# Design review: a minibinder against a carbohydrate isomerase

Target sequence, possibly a single domain of the enzyme: MSLYVIVAVRKESVSGHIAYVRLGQAVRGVPGWISEPMTAAASEVVELIKGGAEVETAISVDGLTVASRAVRVLVDDDGREHLASAPVPSSTQHTLFDLPEF

Starting minibinder, 89 residues: GKEIELTDKNKIIILKIISVILKKLGIKPMKAPFIPVDELIEIYEKLVKKAKKKKAKEEFEEFVNLYKKFRKGEASYEDLIEFYKRIKQ

The site on the isomerase had two neighboring parts. One ran from target A58 to R69, with two strands joined by a turn at D62 and G63, and offered the nonpolar side chains of I59, V61, L64 and V66 to the binder's first two helices. The other, around target A26 to W33 and the nearby V5, met a binder loop that included K31 to I35.

All structures and outcomes described here were computed, and none was verified by measurement. Each variant was compared with the parent, meaning the best design up to that point.

## 1. L15R

The substitution modeled here was L15R, and it appeared to impair binding severely. In the parent, L15 reached from the first helix into the patch formed by target I59, V61, L64 and V66. With arginine there, the binder could not be placed reliably on the target. The likely cause was a long, charged side chain forced against a surface with nothing to offset the charge. Leucine was retained.

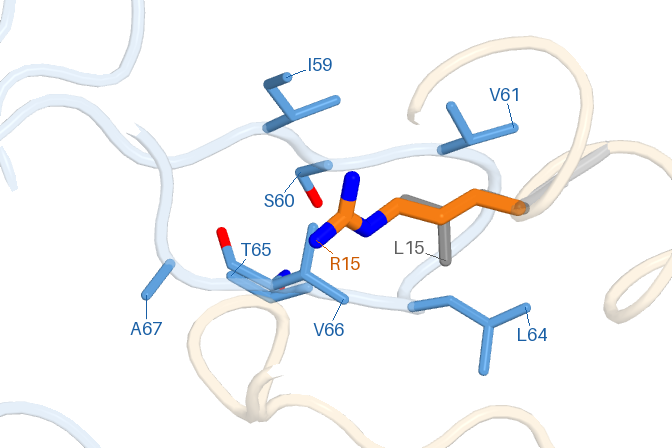
L15R overlaid on the parent's pose, with the old side chain gray, the new one orange and target residues, including I59, V61, L64 and V66, blue. Only one of the repeated predictions is pictured each time, with dashes for its possible hydrogen bonds; some don't hold up in repeat predictions, and the text doesn't count them.

## 2. M30E

With M30E engineered into the binder, the target was predicted to find it an essentially unchanged partner. The loop methionine had only grazed target P31 and G63. Glutamate rested against target P31, and binder P33 gained contact with target G29, while the salt bridge from binder K23 to target D62 disappeared. Position 30 seemed peripheral enough to accept a charge, but the substitution was not adopted.

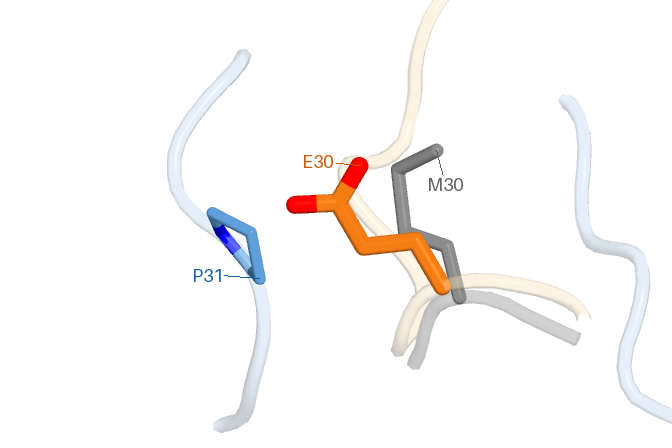
M30E beside target P31.

## 3. Y44T

Y44T was predicted to weaken binding. The tyrosine had extended from the second helix to target L64, whereas the much shorter threonine made no consistent contact with the target. Binder D8 also lost touch with target T95. The ring may have helped cover L64 or supported the binder's own helix packing, and it stayed in the parent.

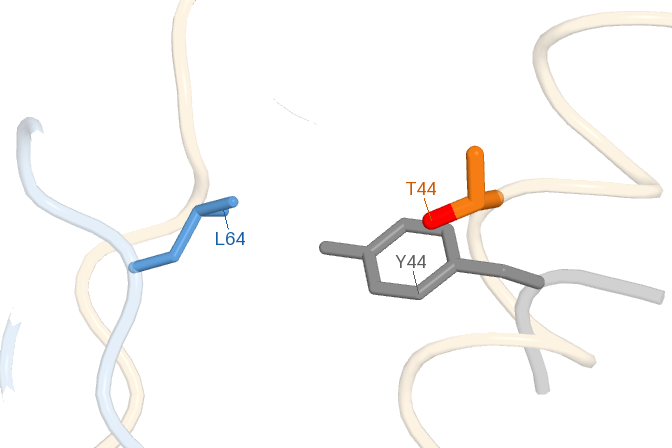
Y44T near target L64.

## 4. F34E

When F34E was modeled, it appeared to impair binding. The phenylalanine had projected from the binder loop into a largely nonpolar pocket lined by target V5, A26, W33, A58 and T65. Glutamate gave up those contacts, formed a salt bridge with target R28 and lay against target A67 and the similarly charged E56. The new ion pair presumably could not repay both the vacated pocket and the repulsion. The substitution was discarded.

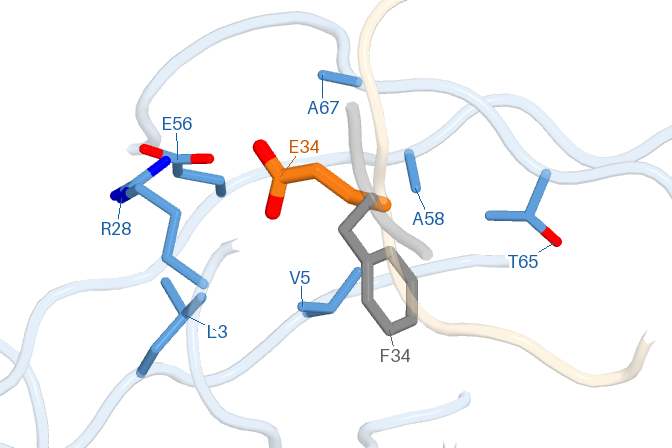
F34E among target V5, R28, E56, A58, T65 and A67.

## 5. S19D

S19D was expected to make the binder a looser partner. The serine, on the first helix, had sat against target D62 and hydrogen-bonded to it. No dependable bound arrangement emerged for the variant, so its contacts were uncertain. A reasonable inference was that aspartate removed a hydrogen-bond donor and set one carboxylate against another. Serine was kept.

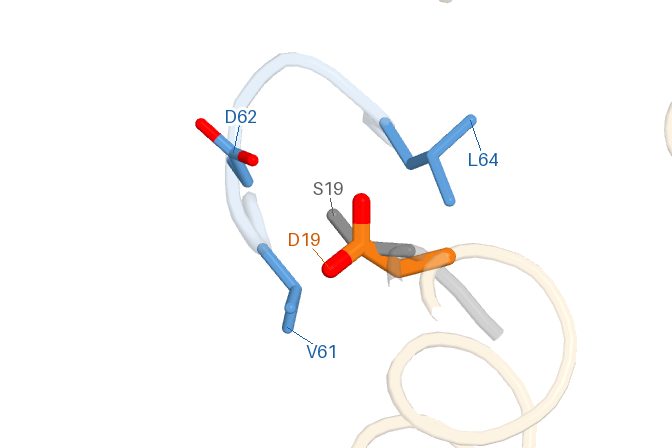
S19D with target V61, D62 and L64.

## 6. A32P

A32P was predicted to improve binding. Proline preserved this loop position's backbone hydrogen bond to target G32 and added contact with target T65. Its neighbors also engaged more, binder K31 with target P31 and binder P33 with target G29, and farther away binder D8 gained a salt bridge to target R69. Because proline restricts backbone rotation, it may have held the loop in a shape suited to the site. This variant became the parent.

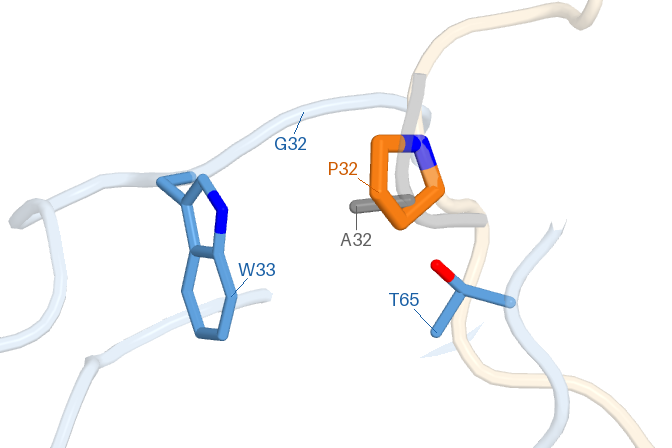
A32P with target G32, W33 and T65.

## 7. V37S

Modeling V37S suggested a large loss of binding. The valine, on the second helix, had lain against target V66, which binder K11, L15 and L40 also touched. The serine variant had no trustworthy placement on the target. A small hydroxyl group was presumably a poor replacement for branched hydrocarbon in this cluster, although the valine's limited contact did not fully explain the size of the loss. Valine remained.

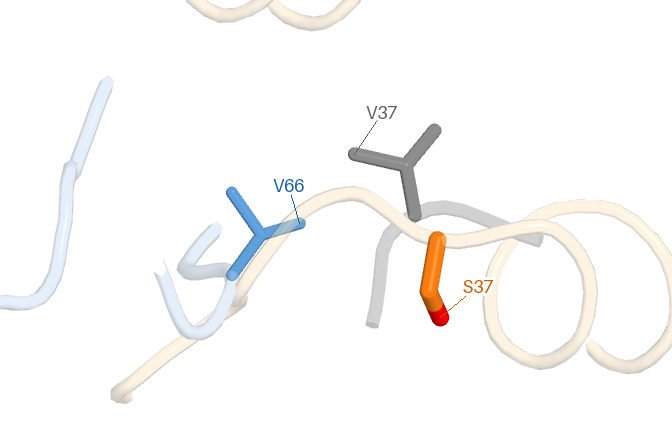
V37S overlaid on the parent's pose, next to target V66.

## 8. D8N

With D8N in place, the target was predicted to hold the binder about as tightly as before. The aspartate, on the first helix, had touched target I59 and H94, hydrogen-bonded to S68 and paired with R69. Asparagine kept the I59 and S68 interactions, lost the salt bridge and touched target D98 instead of H94. Binder K11 gained a hydrogen bond to target S68. The negative charge therefore seemed dispensable, but the parent kept D8.

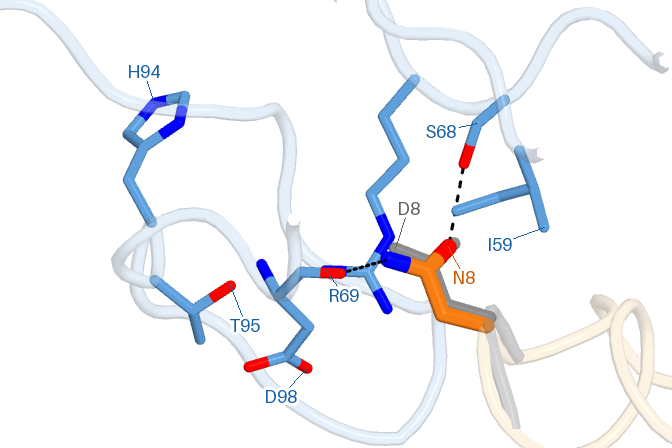
D8N among target I59, S68, R69, H94, T95 and D98.

## 9. P32H

P32H was expected to impair binding. Histidine leaned on target W33 and hydrogen-bonded to it, but lacked proline's backbone bond to target G32 and its contact with T65. The interactions that binder D8, K31 and P33 had gained with A32P vanished too. This suggested that the seating of the whole loop mattered more than a new interaction with the tryptophan. Proline was retained.

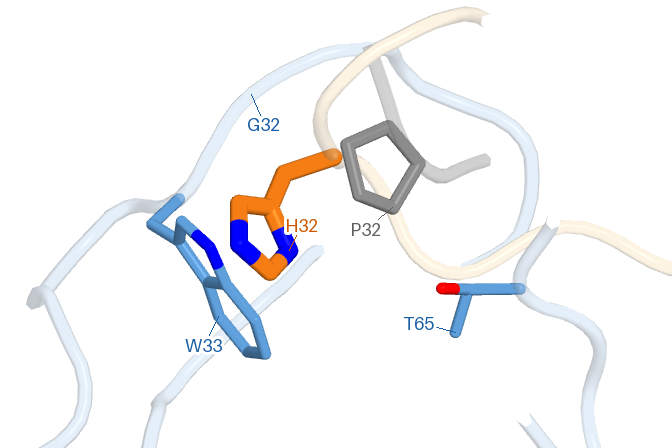
P32H with target G32, W33 and T65.

## 10. I35F

The modeled substitution I35F appeared to weaken binding. In the parent, this loop residue formed a backbone hydrogen bond with target A67. Phenylalanine lost that bond and lay against target G29 and P31. Binder P32 picked up target W33, but binder K31 came away from target P31 and G32, and binder P33 lost its backbone bond to target G29. Making room for the ring apparently disturbed the loop, and the variant was set aside.

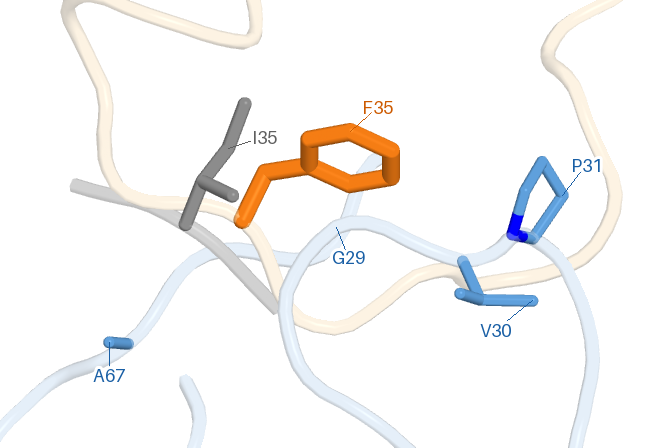
I35F near target G29, V30, P31 and A67.

## 11. P32K

Introducing P32K was predicted to give the target a much looser partner. Where proline had bonded through its backbone to target G32 and touched T65, lysine found no lasting contact. Neighboring binder K31 also lost its hold on target P31 and G32. As with histidine, removing proline's constraint may have unsettled the loop, and here no new interaction compensated. The parent was unchanged.

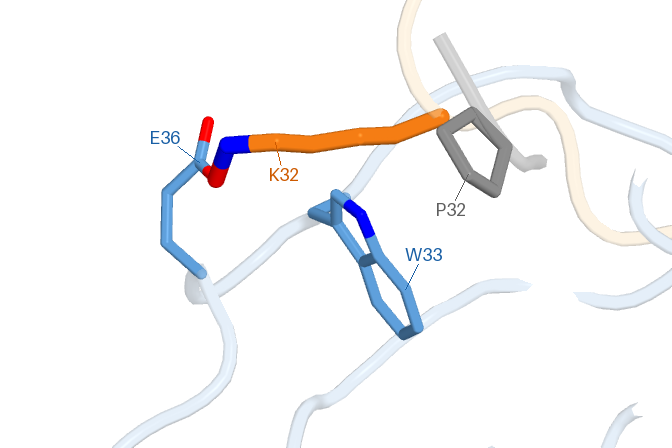
P32K with the parent overlaid on the variant's pose, showing target W33 and E36.

## 12. F34Y

F34Y was predicted to reduce affinity. Tyrosine still touched target V5 and A58, but exchanged A26, W33 and T65 for L3, R28, E56 and A67. It hydrogen-bonded to target E56 and, through its backbone, to G29. Although binder P32 and I35 gained contacts, binder P29 parted from target L64 and binder K31 from target P31 and G32. The hydroxyl seemed to draw the ring toward a polar partner at the expense of its original fit, much as the carboxylate had redirected the side chain in F34E. Phenylalanine stayed.

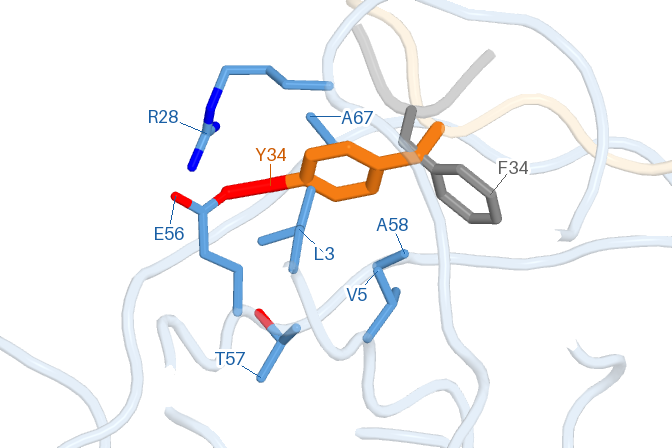
F34Y among target L3, V5, R28, E56, A58 and A67.

## 13. L40F

L40F, as modeled, appeared to enhance binding. From the second helix, leucine had reached only target V66, while phenylalanine spread across L64, T65 and V66. Binder K11 also settled against target S68 and hydrogen-bonded to it. The broad ring plausibly covered a stretch of strand that leucine had left open. The variant, carrying A32P+L40F, became the parent.

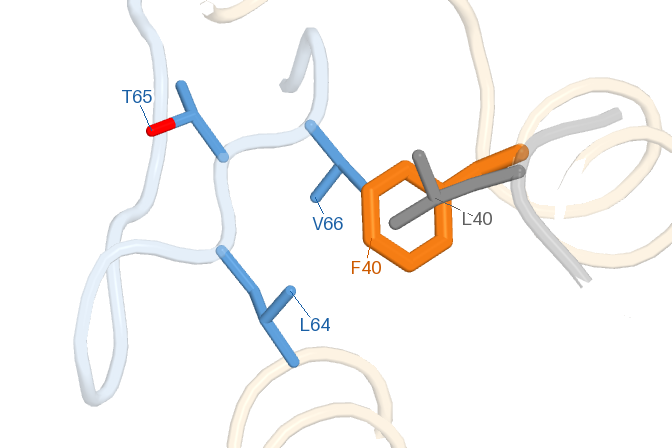
L40F with target L64, T65 and V66.

## 14. I35Y

With I35Y built in, the target was expected to find the binder a far weaker partner. Tyrosine kept the backbone bond to target A67 and added contact with target G29 and P31. Binder K31 lost target G32, and binder K11 switched its hydrogen bond from target S68 to the A67 backbone. Both aromatic substitutions here thus pulled K31 from G32, suggesting crowding between the loops, though these modest shifts did not account for so large a drop. Isoleucine was kept.

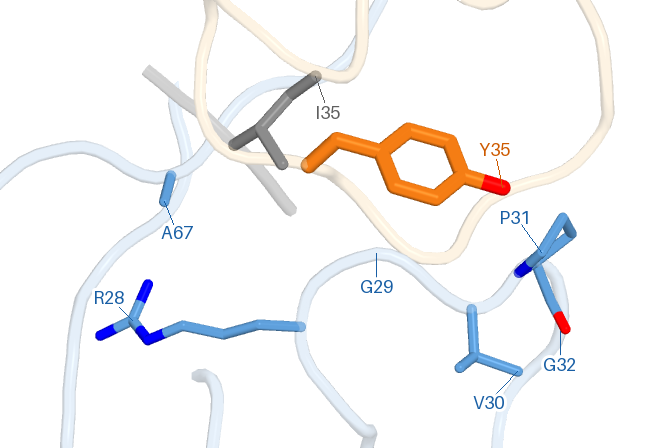
I35Y beside target R28 to G32 and A67.

## 15. D8P

D8P was predicted to impair binding. Proline still touched target R69, but lost the salt bridge, the contact with target I59 and the hydrogen bond to target S68. Binder K11 also traded its bond to S68 for one to the target A67 backbone. Since asparagine had been tolerated, the missing charge was a less likely cause than lost hydrogen bonding or a proline-induced change in the helix. The substitution was dropped.

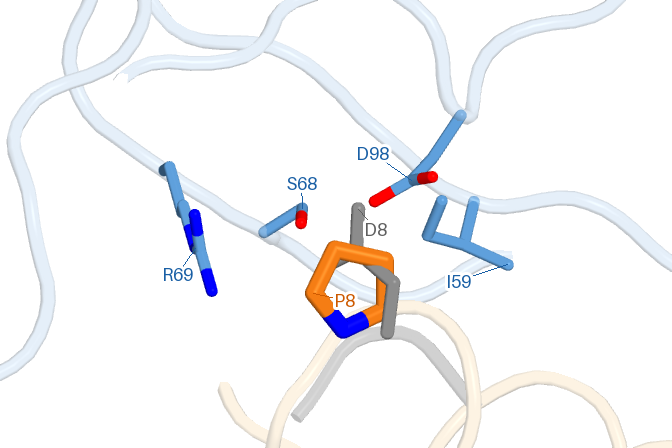
D8P with target I59, S68, R69 and D98.

## 16. P33M

In this case the model carried P33M, which appeared to strengthen binding. Like proline, methionine formed a backbone hydrogen bond with target G29 and lay against G29 and P31. Elsewhere, binder Y44 lost contact with target L64. The contacts did not explain the gain, though a more pliable residue might have fitted the target loop better. P33M joined A32P+L40F in the parent.

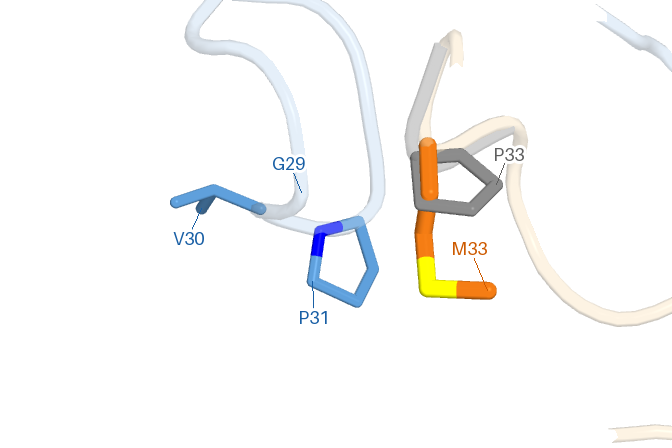
P33M beside target G29, V30 and P31.

## 17. F34P

A binder carrying F34P was predicted to be a looser partner. Phenylalanine had filled its pocket and, in this parent, also made a backbone hydrogen bond to target R28. Proline touched only target A67. Binder P32 moved from target T65 to W33, and binder M33 gained target V30 but lost its backbone bond to G29. Proline was likely too small for the pocket, and it had no backbone NH to donate. Phenylalanine was retained.

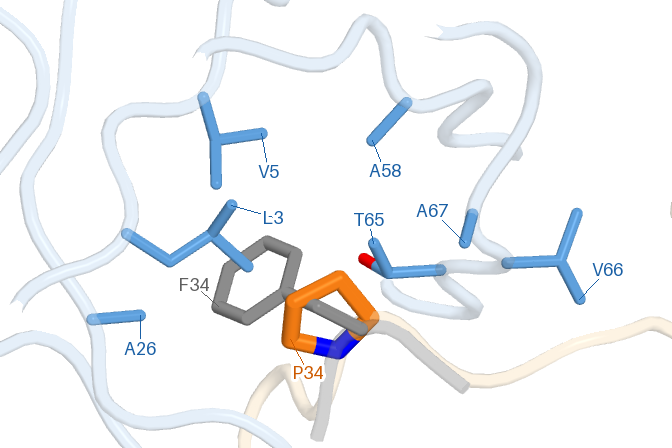
F34P among target V5, A26, A58, T65 and A67.

## 18. K23N

K23N was expected to make little difference to binding. The lysine, on the first helix, had formed a salt bridge with target D62, whereas asparagine made no persistent contact. That bridge had also disappeared without evident cost in M30E, so it seemed to contribute little, as is common for ion pairs exposed to water. The parent kept K23.

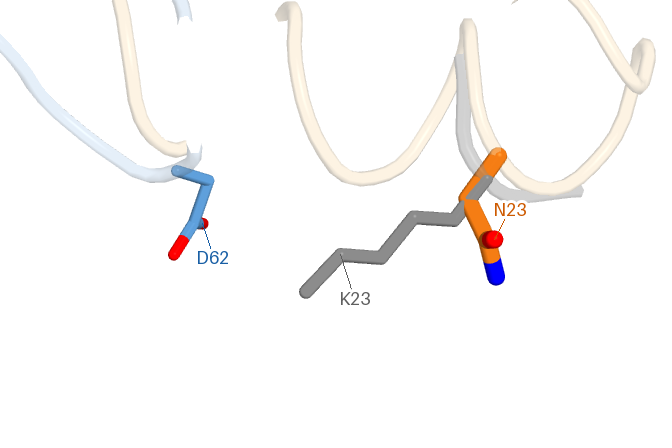
K23N near target D62.

## The resulting design and what the target wanted

The best design carried A32P+P33M+L40F and was predicted to bind far better than the starting minibinder, with a confidently modeled interface.

Final sequence: GKEIELTDKNKIIILKIISVILKKLGIKPMKPMFIPVDEFIEIYEKLVKKAKKKKAKEEFEEFVNLYKKFRKGEASYEDLIEFYKRIKQ

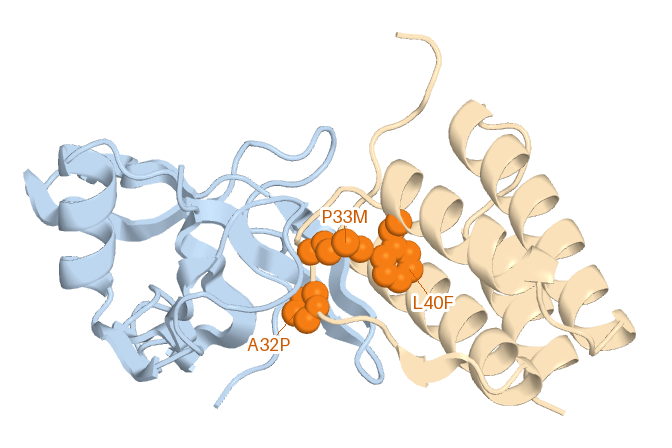
The whole complex, with the target pale blue, the binder pale orange and the side chains of A32P+P33M+L40F as orange spheres.

On the helices, the predictions favored nonpolar cover for target I59, V61, L64 and V66: leucine at binder position 15, valine at 37 and phenylalanine at 40. Arginine at 15 and serine at 37 were among the costliest substitutions. Tyrosine was preferred to threonine at 44, even though its contact with the target did not persist. Binder I18, L22 and P29 also touched target L64 but were never varied.

In the binder loop, the predictions favored proline at 32, methionine at 33, phenylalanine at 34 and isoleucine at 35, a combination that maintained backbone hydrogen bonds to target G29, G32 and A67. The pocket around binder position 34 preferred a plain aromatic ring to glutamate, tyrosine or proline. The modeled results also argued against aromatic side chains at 35 and against histidine or lysine at 32.

Among the polar contacts, the predictions favored hydrogen-bonding side chains over salt bridges as such. Serine at binder position 19 suited target D62, and either aspartate or asparagine at 8 suited target S68, while aspartate at 19 and proline at 8 were best avoided. The charge at binder position 8 or 23 could be removed, or one added at 30, with little change in predicted binding.